# Fitting a minibinder to a bacterial HscB homolog

The site on this co-chaperone, an HscB homolog from Betaproteobacteria, posed a mixed chemical problem. It combined greasy helical side chains, a short loop with exposed backbone, and charges of both signs. A binder had to cover the nonpolar surface while giving nearby polar groups a partner or access to water.

All structures and binding effects described here were predicted by computer, and none is an experimental result.

Target sequence: MEQEFVMQTMTHTNYFELFGLAPSYRIDMTLLENTFCRLQGELHPDRHASHSENERRMALQMSADVNDAYRTLRHPVSRAQCLIRLAGYAEAENSATVSPAFLTAQMEWREAIEEASAMQDIKVLEVLARRLRHKLTTQENELAAMLDEQGDFQAAALRMNELRFYEKLRNDIDDVIENMESTTSHGRV

Starting binder, 63 residues: SSEEIDRLLERMFERVKAGEVSRAQWQAFIKRLLELAKDGMSIEQHEFYVKIQDLYEEVQAAQ

Co-folded model of the target and the binder:
């Protein structure tokens, strides 16, 4: 009775536990996906059609919880945020600042993208996109080390926010390239 | 200061919404923001700047 009560209360506070994963930034994405599919199959309404109304409602709630956990753990930024909060460092997210160097770099990226876009220079935009992918990879590796190796959750919160802004840049440059290719591709064989 | 940054961002947001910002004025805003943020700025301030940038680009594209 008491063991079962304690086990039940532990299972809802940690998204990694829903998937049988240890809390870590670097996780087995194949295991995450396979476990997600299995849990959703077990929680499907058809499997519980003959059960009581309360049992069906619990299965639906658990299915929603599994969906939320999966969406959270699939994405690097939300996975990192989950880890920072589990470690008790949620306030580090609120007190984080961006450095003048980071702000300057962001504005330099924006200026370079704008200049290349105004000149319709797809080759330069593709070079910028490749450099940005390298920057994102470096940022992710550093974030993973902070979370999984160093336990530096204060620094991880700052790095997570920086990663989010670099991802925004990546999305923006991809949109610029897509728009330019869409408008030029109609005039070629 | 942080209060100066907030006031600058709020003023620029209103001007951008009104379609009243030339490219030269935008560049002056960026230069001023960098001067005020020489000791950094909060994540919330940077998020607001990104929101203003997105809106500026939308307004420019519509013109």
């Amino acid at each position: 009775m008491e063991q079962e009560f304690v086990m039940q209360t532990m299972t809802h506070t940690n998204y990694f536990e829903l998937f049988g994963l240890a809390p870590s930034y670097r996780i087995d994405m194949t295991l995450l996906e396979n476990t997600f599919c299995r849990l959703q199959g077990e929680l499907h309404p058809d499997r519980h059609a003959s059960h009581s109304e309360n049992e069906r409602r619990m299965a639906l709630q658990m299915s929603a919880d599994v969906n939320d956990a999966y969406r959270t753990l699939r994405h690097p930024v939300s996975r990192a945020q989950c880890l920072i909060r589990l470690a008790g460092y949620a306030e580090a997210e609120n007190s984080a600042t961006v450095s003048p160097a980071f702000l300057t770099a962001q504005m330099e990226w924006r200026e370079a993208i704008e200049e290349a876009s105004a000149m319709q220079d797809i080759k330069v935009l593709e070079v910028l996109a490749r450099r940005l992918r390298h920057k994102l990879t470096t940022q992710e590796n550093e974030l993973a080390a902070m979370l999984d190796e160093q336990g530096d959750f204060q620094a991880a919160a700052l790095r997570m926010n920086e990663l989010r802004f670099y991802e925004k840049l990546r999305n923006d440059i991809d949109d610029v390239i897509e728009n330019m290719e869409s408008t030029t591709s109609h005039g070629r064989v | 200061s942080s209060e100066e940054i907030d006031r600058l961002l709020e003023r620029m947001f209103e001007r951008v919404k009104a379609g009243e910002v030339s490219r030269a004025q935008w560049q002056a805003f960026i230069k001023r923001l960098l001067e005020l943020a020489k000791d950094g700025m909060s994540i919330e301030q940077h998020e607001f700047y990104v929101k203003i940038q997105d809106l500026y680009e939308e307004v420019q594209a519509a013109q």

In the starting model, the binder's second helix lay against target Leu103 and Met107, a loop ran beside target Val98, and the third helix crossed target Phe165 and its charged neighbors. Each design made one substitution in the parent, meaning the best binder so far, and was compared with it.

Design 1. With histidine in place of Arg23, the modelled interface was essentially unchanged. The binder's arginine, on the second helix, had formed a salt bridge with target Glu114, which the shorter, mostly neutral histidine only grazed. That ion pair apparently contributed little, and the parent kept its arginine.

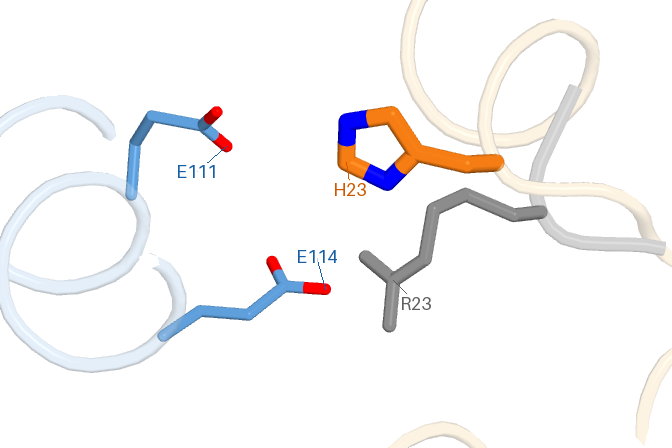
Histidine in place of binder Arg23 near target Glu111 and Glu114, with the old side chain gray, the new one orange and target residues blue. These views use one predicted model apiece and draw its polar contacts as dashes; the text goes by what most predictions agree on, which may be fewer bonds.

Design 2. Glutamate in place of Gln53, on the third helix, was computed to be unfavorable. Glutamine had rested against target Arg110, and glutamate kept that contact while adding a salt bridge. However, binder Glu57 now sat near the like charge of target Glu114, and binder Ile43 left target Phe165. Repulsion and the cost of stripping water from a carboxylate may have outweighed the new pairing. Gln53 stayed.

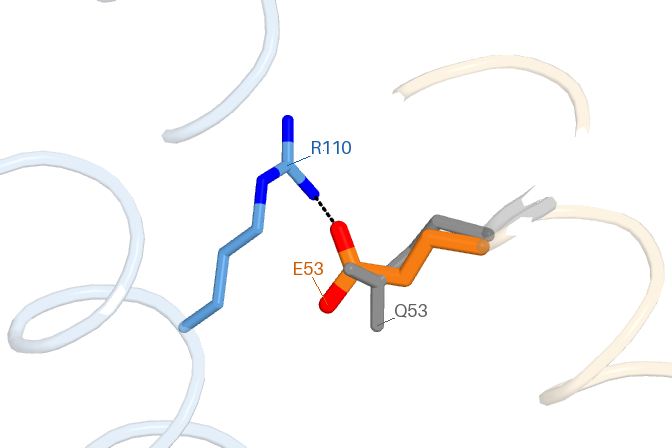
Glutamate in place of binder Gln53, beside target Arg110.

Design 3. Aspartate in place of Glu47 improved the modelled interface. Both acids, on the third helix, formed a salt bridge with target Arg164 and lay against target Phe165, so the contacts alone did not explain the gain. Being one methylene shorter, aspartate may have had less flexibility to give up on binding. This design became the parent.

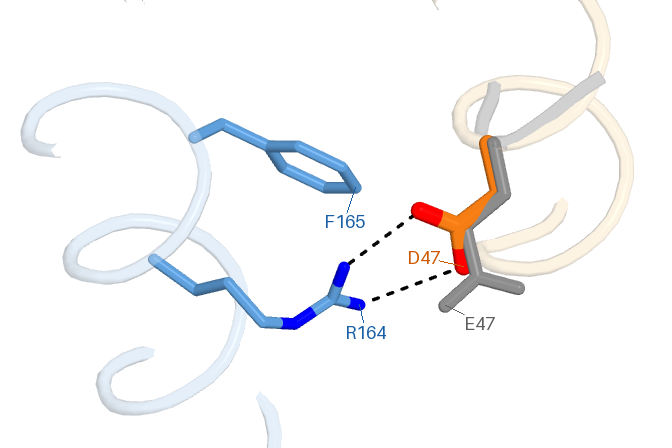
Aspartate in place of binder Glu47, with target Arg164 and Phe165.

Design 4. Isoleucine in place of Lys38 was computed to be strongly unfavorable. The lysine, in the binder's loop, had only brushed target Pro100, yet the variant could not be placed reliably on the target. So faint a contact hardly accounted for this. Perhaps a branched, greasy residue suited the loop poorly, and the substitution was dropped.

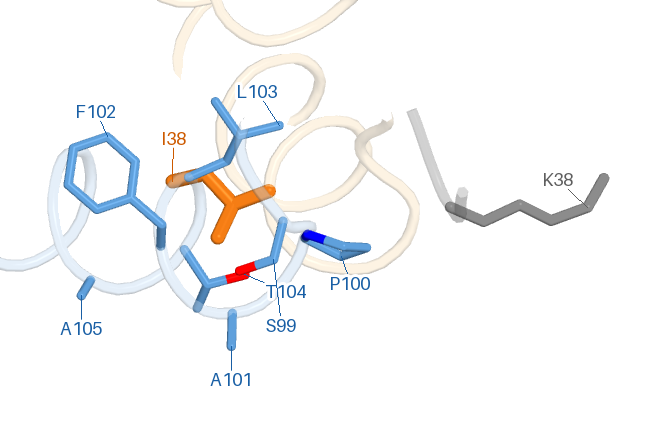
Isoleucine in place of binder Lys38, overlaid on the parent's pose near target Ser99 through Ala105.

Design 5. With proline in place of Asp39, the modelled interface deteriorated sharply. This loop aspartate had also made only glancing contact with target Pro100, and the variant's binding position was uncertain. Proline restricts backbone rotation and lacks an amide hydrogen, so it may have distorted the turn. Asp39 was retained.

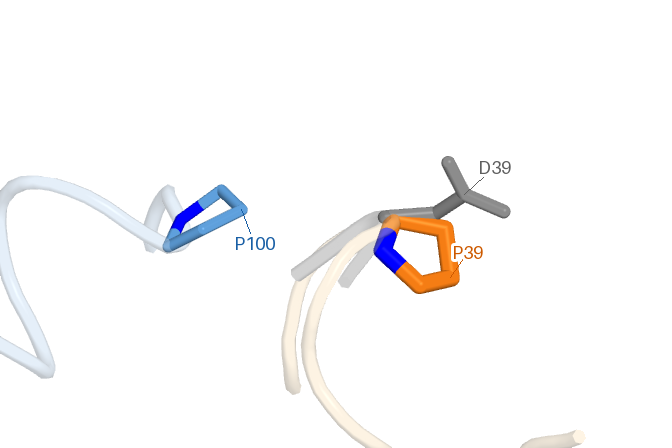
Proline in place of binder Asp39, overlaid on the parent's pose beside target Pro100.

Design 6. Isoleucine in place of Ala37, at the end of the second helix, proved highly unfavorable in the calculation. Alanine had lightly touched target Pro100 and Leu103, whereas the variant yielded no trustworthy arrangement of the two proteins. Those nonpolar neighbors might welcome a larger hydrophobe in principle, but there was probably too little room. The parent kept alanine.

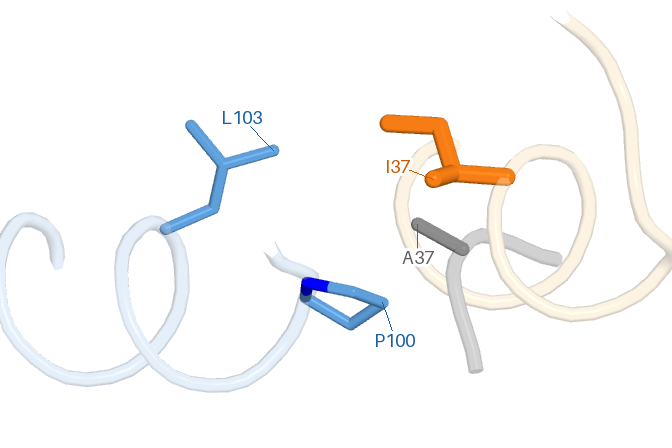
Isoleucine in place of binder Ala37, near target Pro100 and Leu103.

Design 7. The substitution of valine in place of Asp54 caused a large deterioration in the modelled interface. On the third helix, aspartate had paired with target Lys168 despite lying close to target Asp172. Valine removed both attraction and repulsion, and merely skimmed target Arg110. Binder Val50 also lost Lys168, and binder Glu57 approached the like charge of target Glu114. The salt bridge seemed worth its awkward neighbor, and Asp54 remained.

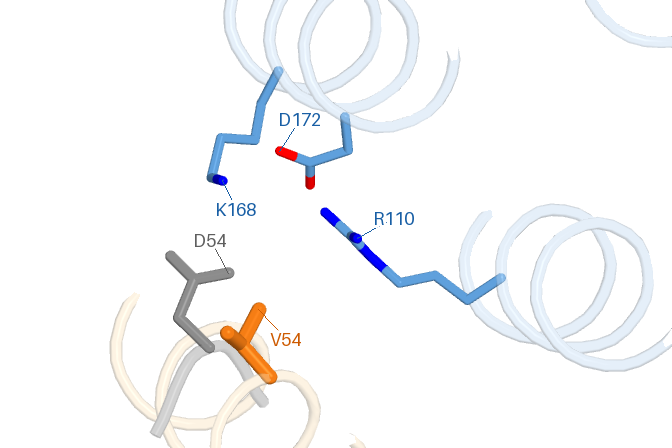
Valine in place of binder Asp54, with target Arg110, Lys168 and Asp172.

Design 8. Methionine in place of Gly40 was computed to be very unfavorable. The loop glycine had sat in light contact with target Val98, Ser99 and Pro100, and the variant had no dependable binding geometry. Glycine allows close approach and backbone angles that other residues resist, either of which could have mattered. It stayed in the parent.

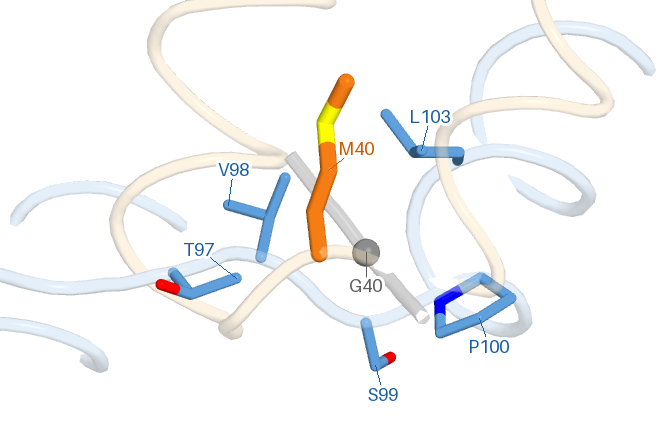
Methionine in place of binder Gly40, overlaid on the parent's pose near target Val98, Ser99 and Pro100.

Design 9. With proline in place of Gly40, the modelled interface deteriorated greatly. Proline made firmer contact than glycine had, settling against target Thr97 and Ser99. Meanwhile, binder Asp47 lost its salt bridge with target Arg164, and both it and binder Ile43 came away from target Phe165. Together with the methionine result, this suggested that the loop needed glycine's smallness or flexibility, and Gly40 was kept.

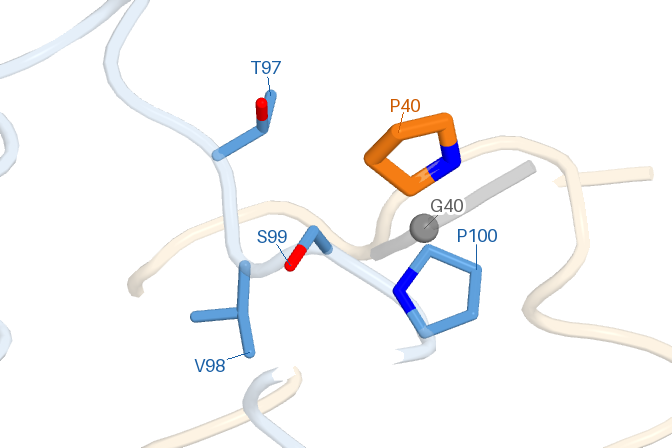
Proline in place of binder Gly40, beside target Thr97 through Pro100.

Design 10. Leucine in place of Ile43, early in the third helix, was computed to be markedly unfavorable. Isoleucine had contacted target Ala96, Asn161 and Phe165, with a backbone hydrogen bond to Ala96. Leucine reached target Glu93 but gave up Phe165 and the hydrogen bond. Binder His46 also left target Phe102, though binder Glu57 gained a salt bridge with target Arg110. Moving the side chain's branch point may have unseated the backbone, and isoleucine was retained.

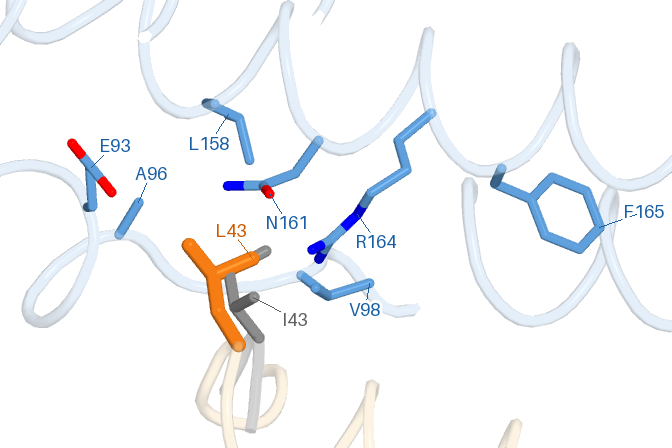
Leucine in place of binder Ile43, among target Glu93, Ala96, Asn161 and Phe165.

Design 11. Tyrosine in place of Val50 made the modelled interface deteriorate severely. In the parent, this third-helix valine had leaned on target Lys168. Tyrosine reached target Phe165 as well, and binder Glu57 paired with target Arg110. But binder Ile43 and Asp47 lost Phe165, and binder Leu33 lost target Met107. The bulky ring plausibly displaced its neighbors, and the substitution was set aside.

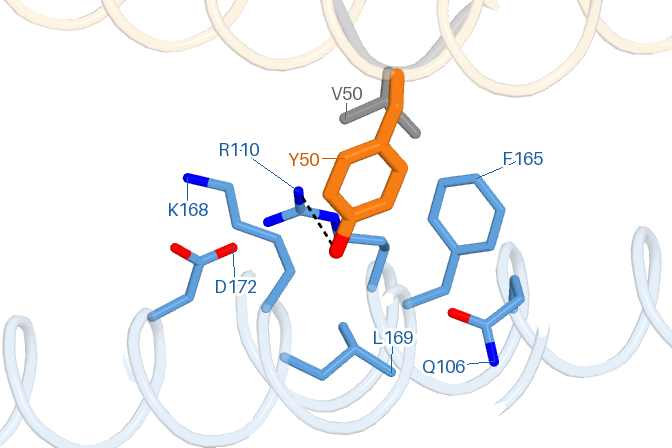
Tyrosine in place of binder Val50, near target Phe165 and Lys168.

Design 12. Aspartate in place of Met41 was computed to be deeply unfavorable. This loop methionine had covered target Leu103 while its backbone hydrogen-bonded to target Val98. With aspartate, the prediction offered no credible placement. A short, charged side chain was likely a poor match for that nonpolar surface, and Met41 stayed.

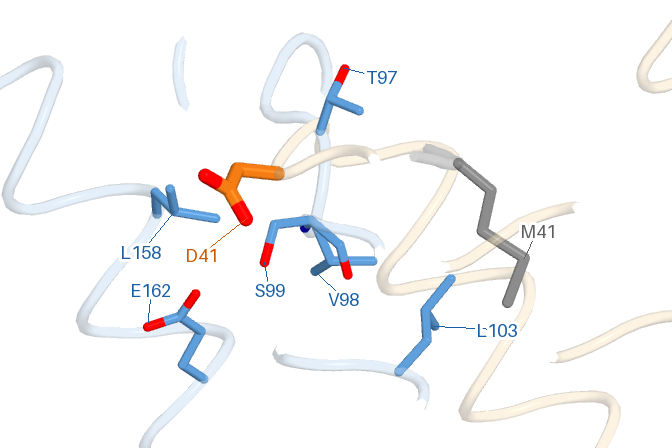
Aspartate in place of binder Met41, overlaid on the parent's pose near target Val98 and Leu103.

Design 13. With leucine in place of Asp47, the modelled interface deteriorated substantially. Aspartate had engaged target Arg164 and Phe165, but leucine held no consistent contact, even with the aromatic ring. Since both glutamate and aspartate had paired with the arginine, negative charge appeared to be what this position needed. Asp47 was kept.

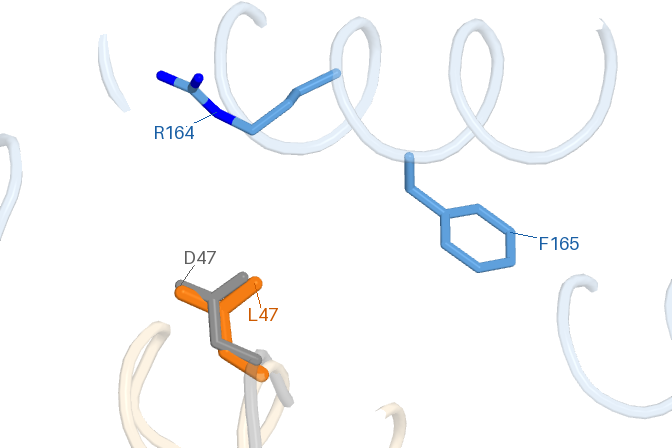
Leucine in place of binder Asp47, with target Arg164 and Phe165.

Design 14. Isoleucine in place of Leu34, on the second helix, was unfavorable in the calculation. Leucine had spanned target Leu103 and Met107, while isoleucine traded Met107 for Thr104. Binder Leu33 and Tyr49 also lost Met107, binder Ile43 lost target Phe165, and binder Glu57 neared the like charge of target Asp172. Uncovering the target's methionine was a likely cost, and the parent retained leucine.

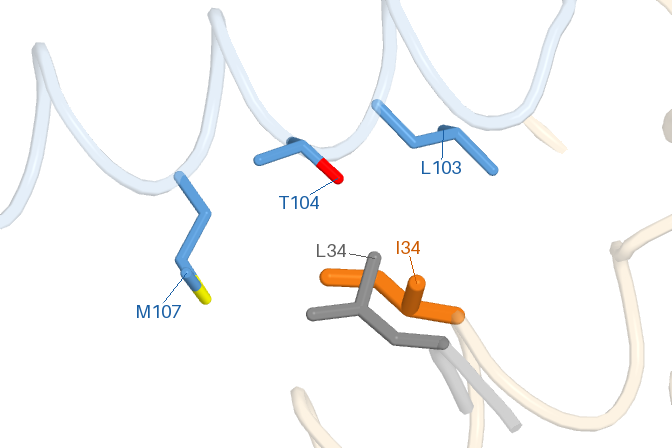
Isoleucine in place of binder Leu34, against target Leu103, Thr104 and Met107.

Design 15. Given methionine in place of His46, the modelled interface improved. The third-helix histidine had contacted target Val98, Phe102, Leu103 and Phe165. Methionine exchanged Phe102 for Gln106 and kept the others. Binder Tyr49 gained target Leu103, although binder Ile43 lost Phe165. A flexible, nonpolar chain probably suited this greasy hollow better than a polar ring, and the substitution was carried forward.

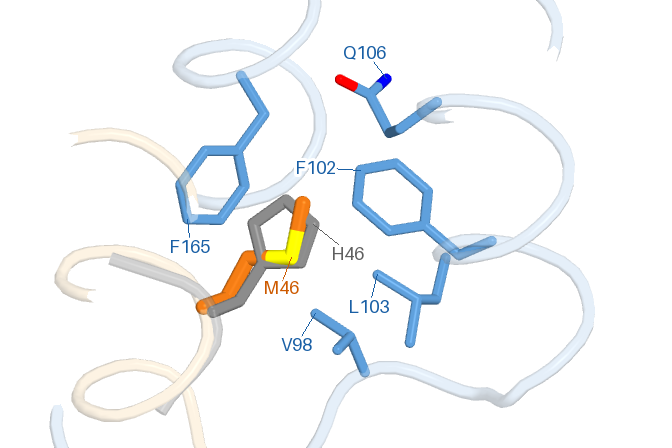
Methionine in place of binder His46, among target Val98, Phe102, Leu103, Gln106 and Phe165.

Design 15 was the best overall. It carried aspartate in place of Glu47 and methionine in place of His46, and its confidently modelled interface was greatly improved over the start.

Final binder: SSEEIDRLLERMFERVKAGEVSRAQWQAFIKRLLELAKDGMSIEQMDFYVKIQDLYEEVQAAQ

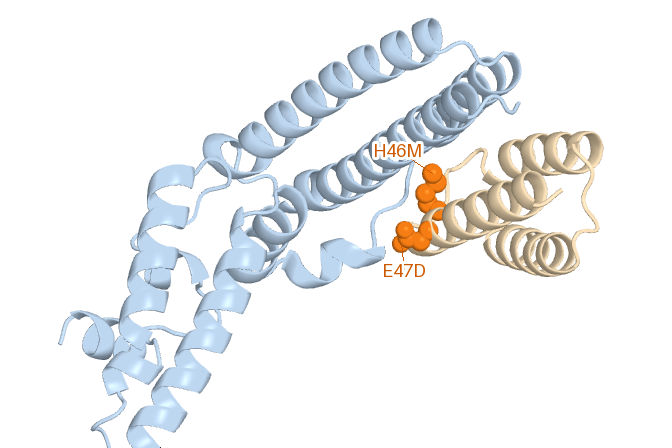
The final complex, with the target pale blue, the binder pale orange and the side chains that differ from the start shown as orange spheres.

For this target, the predictions favored a nonpolar center with closely matched shapes. Binder Ile30, Leu33, Leu34, Met41 and Tyr49 covered target Leu103 and Met107, while Met46 and the compact Val50 met target Phe165. Binder Met41 and Ile43 added backbone hydrogen bonds to target Val98 and Ala96. At the rim, the predictions preferred aspartate at binder positions 47 and 54, facing target Arg164 and Lys168, and neutral glutamine at 53 beside target Arg110, which paired with binder Glu57 in the final model. Position 23 tolerated losing its salt bridge.

The predictions argued against swapping leucine and isoleucine at 34 or 43, adding bulk at 37 or 50, putting an acid at 41, or making 47 or 54 greasy. They also favored leaving the binder's Lys38, Asp39 and Gly40 alone, however lightly that turn touched the target.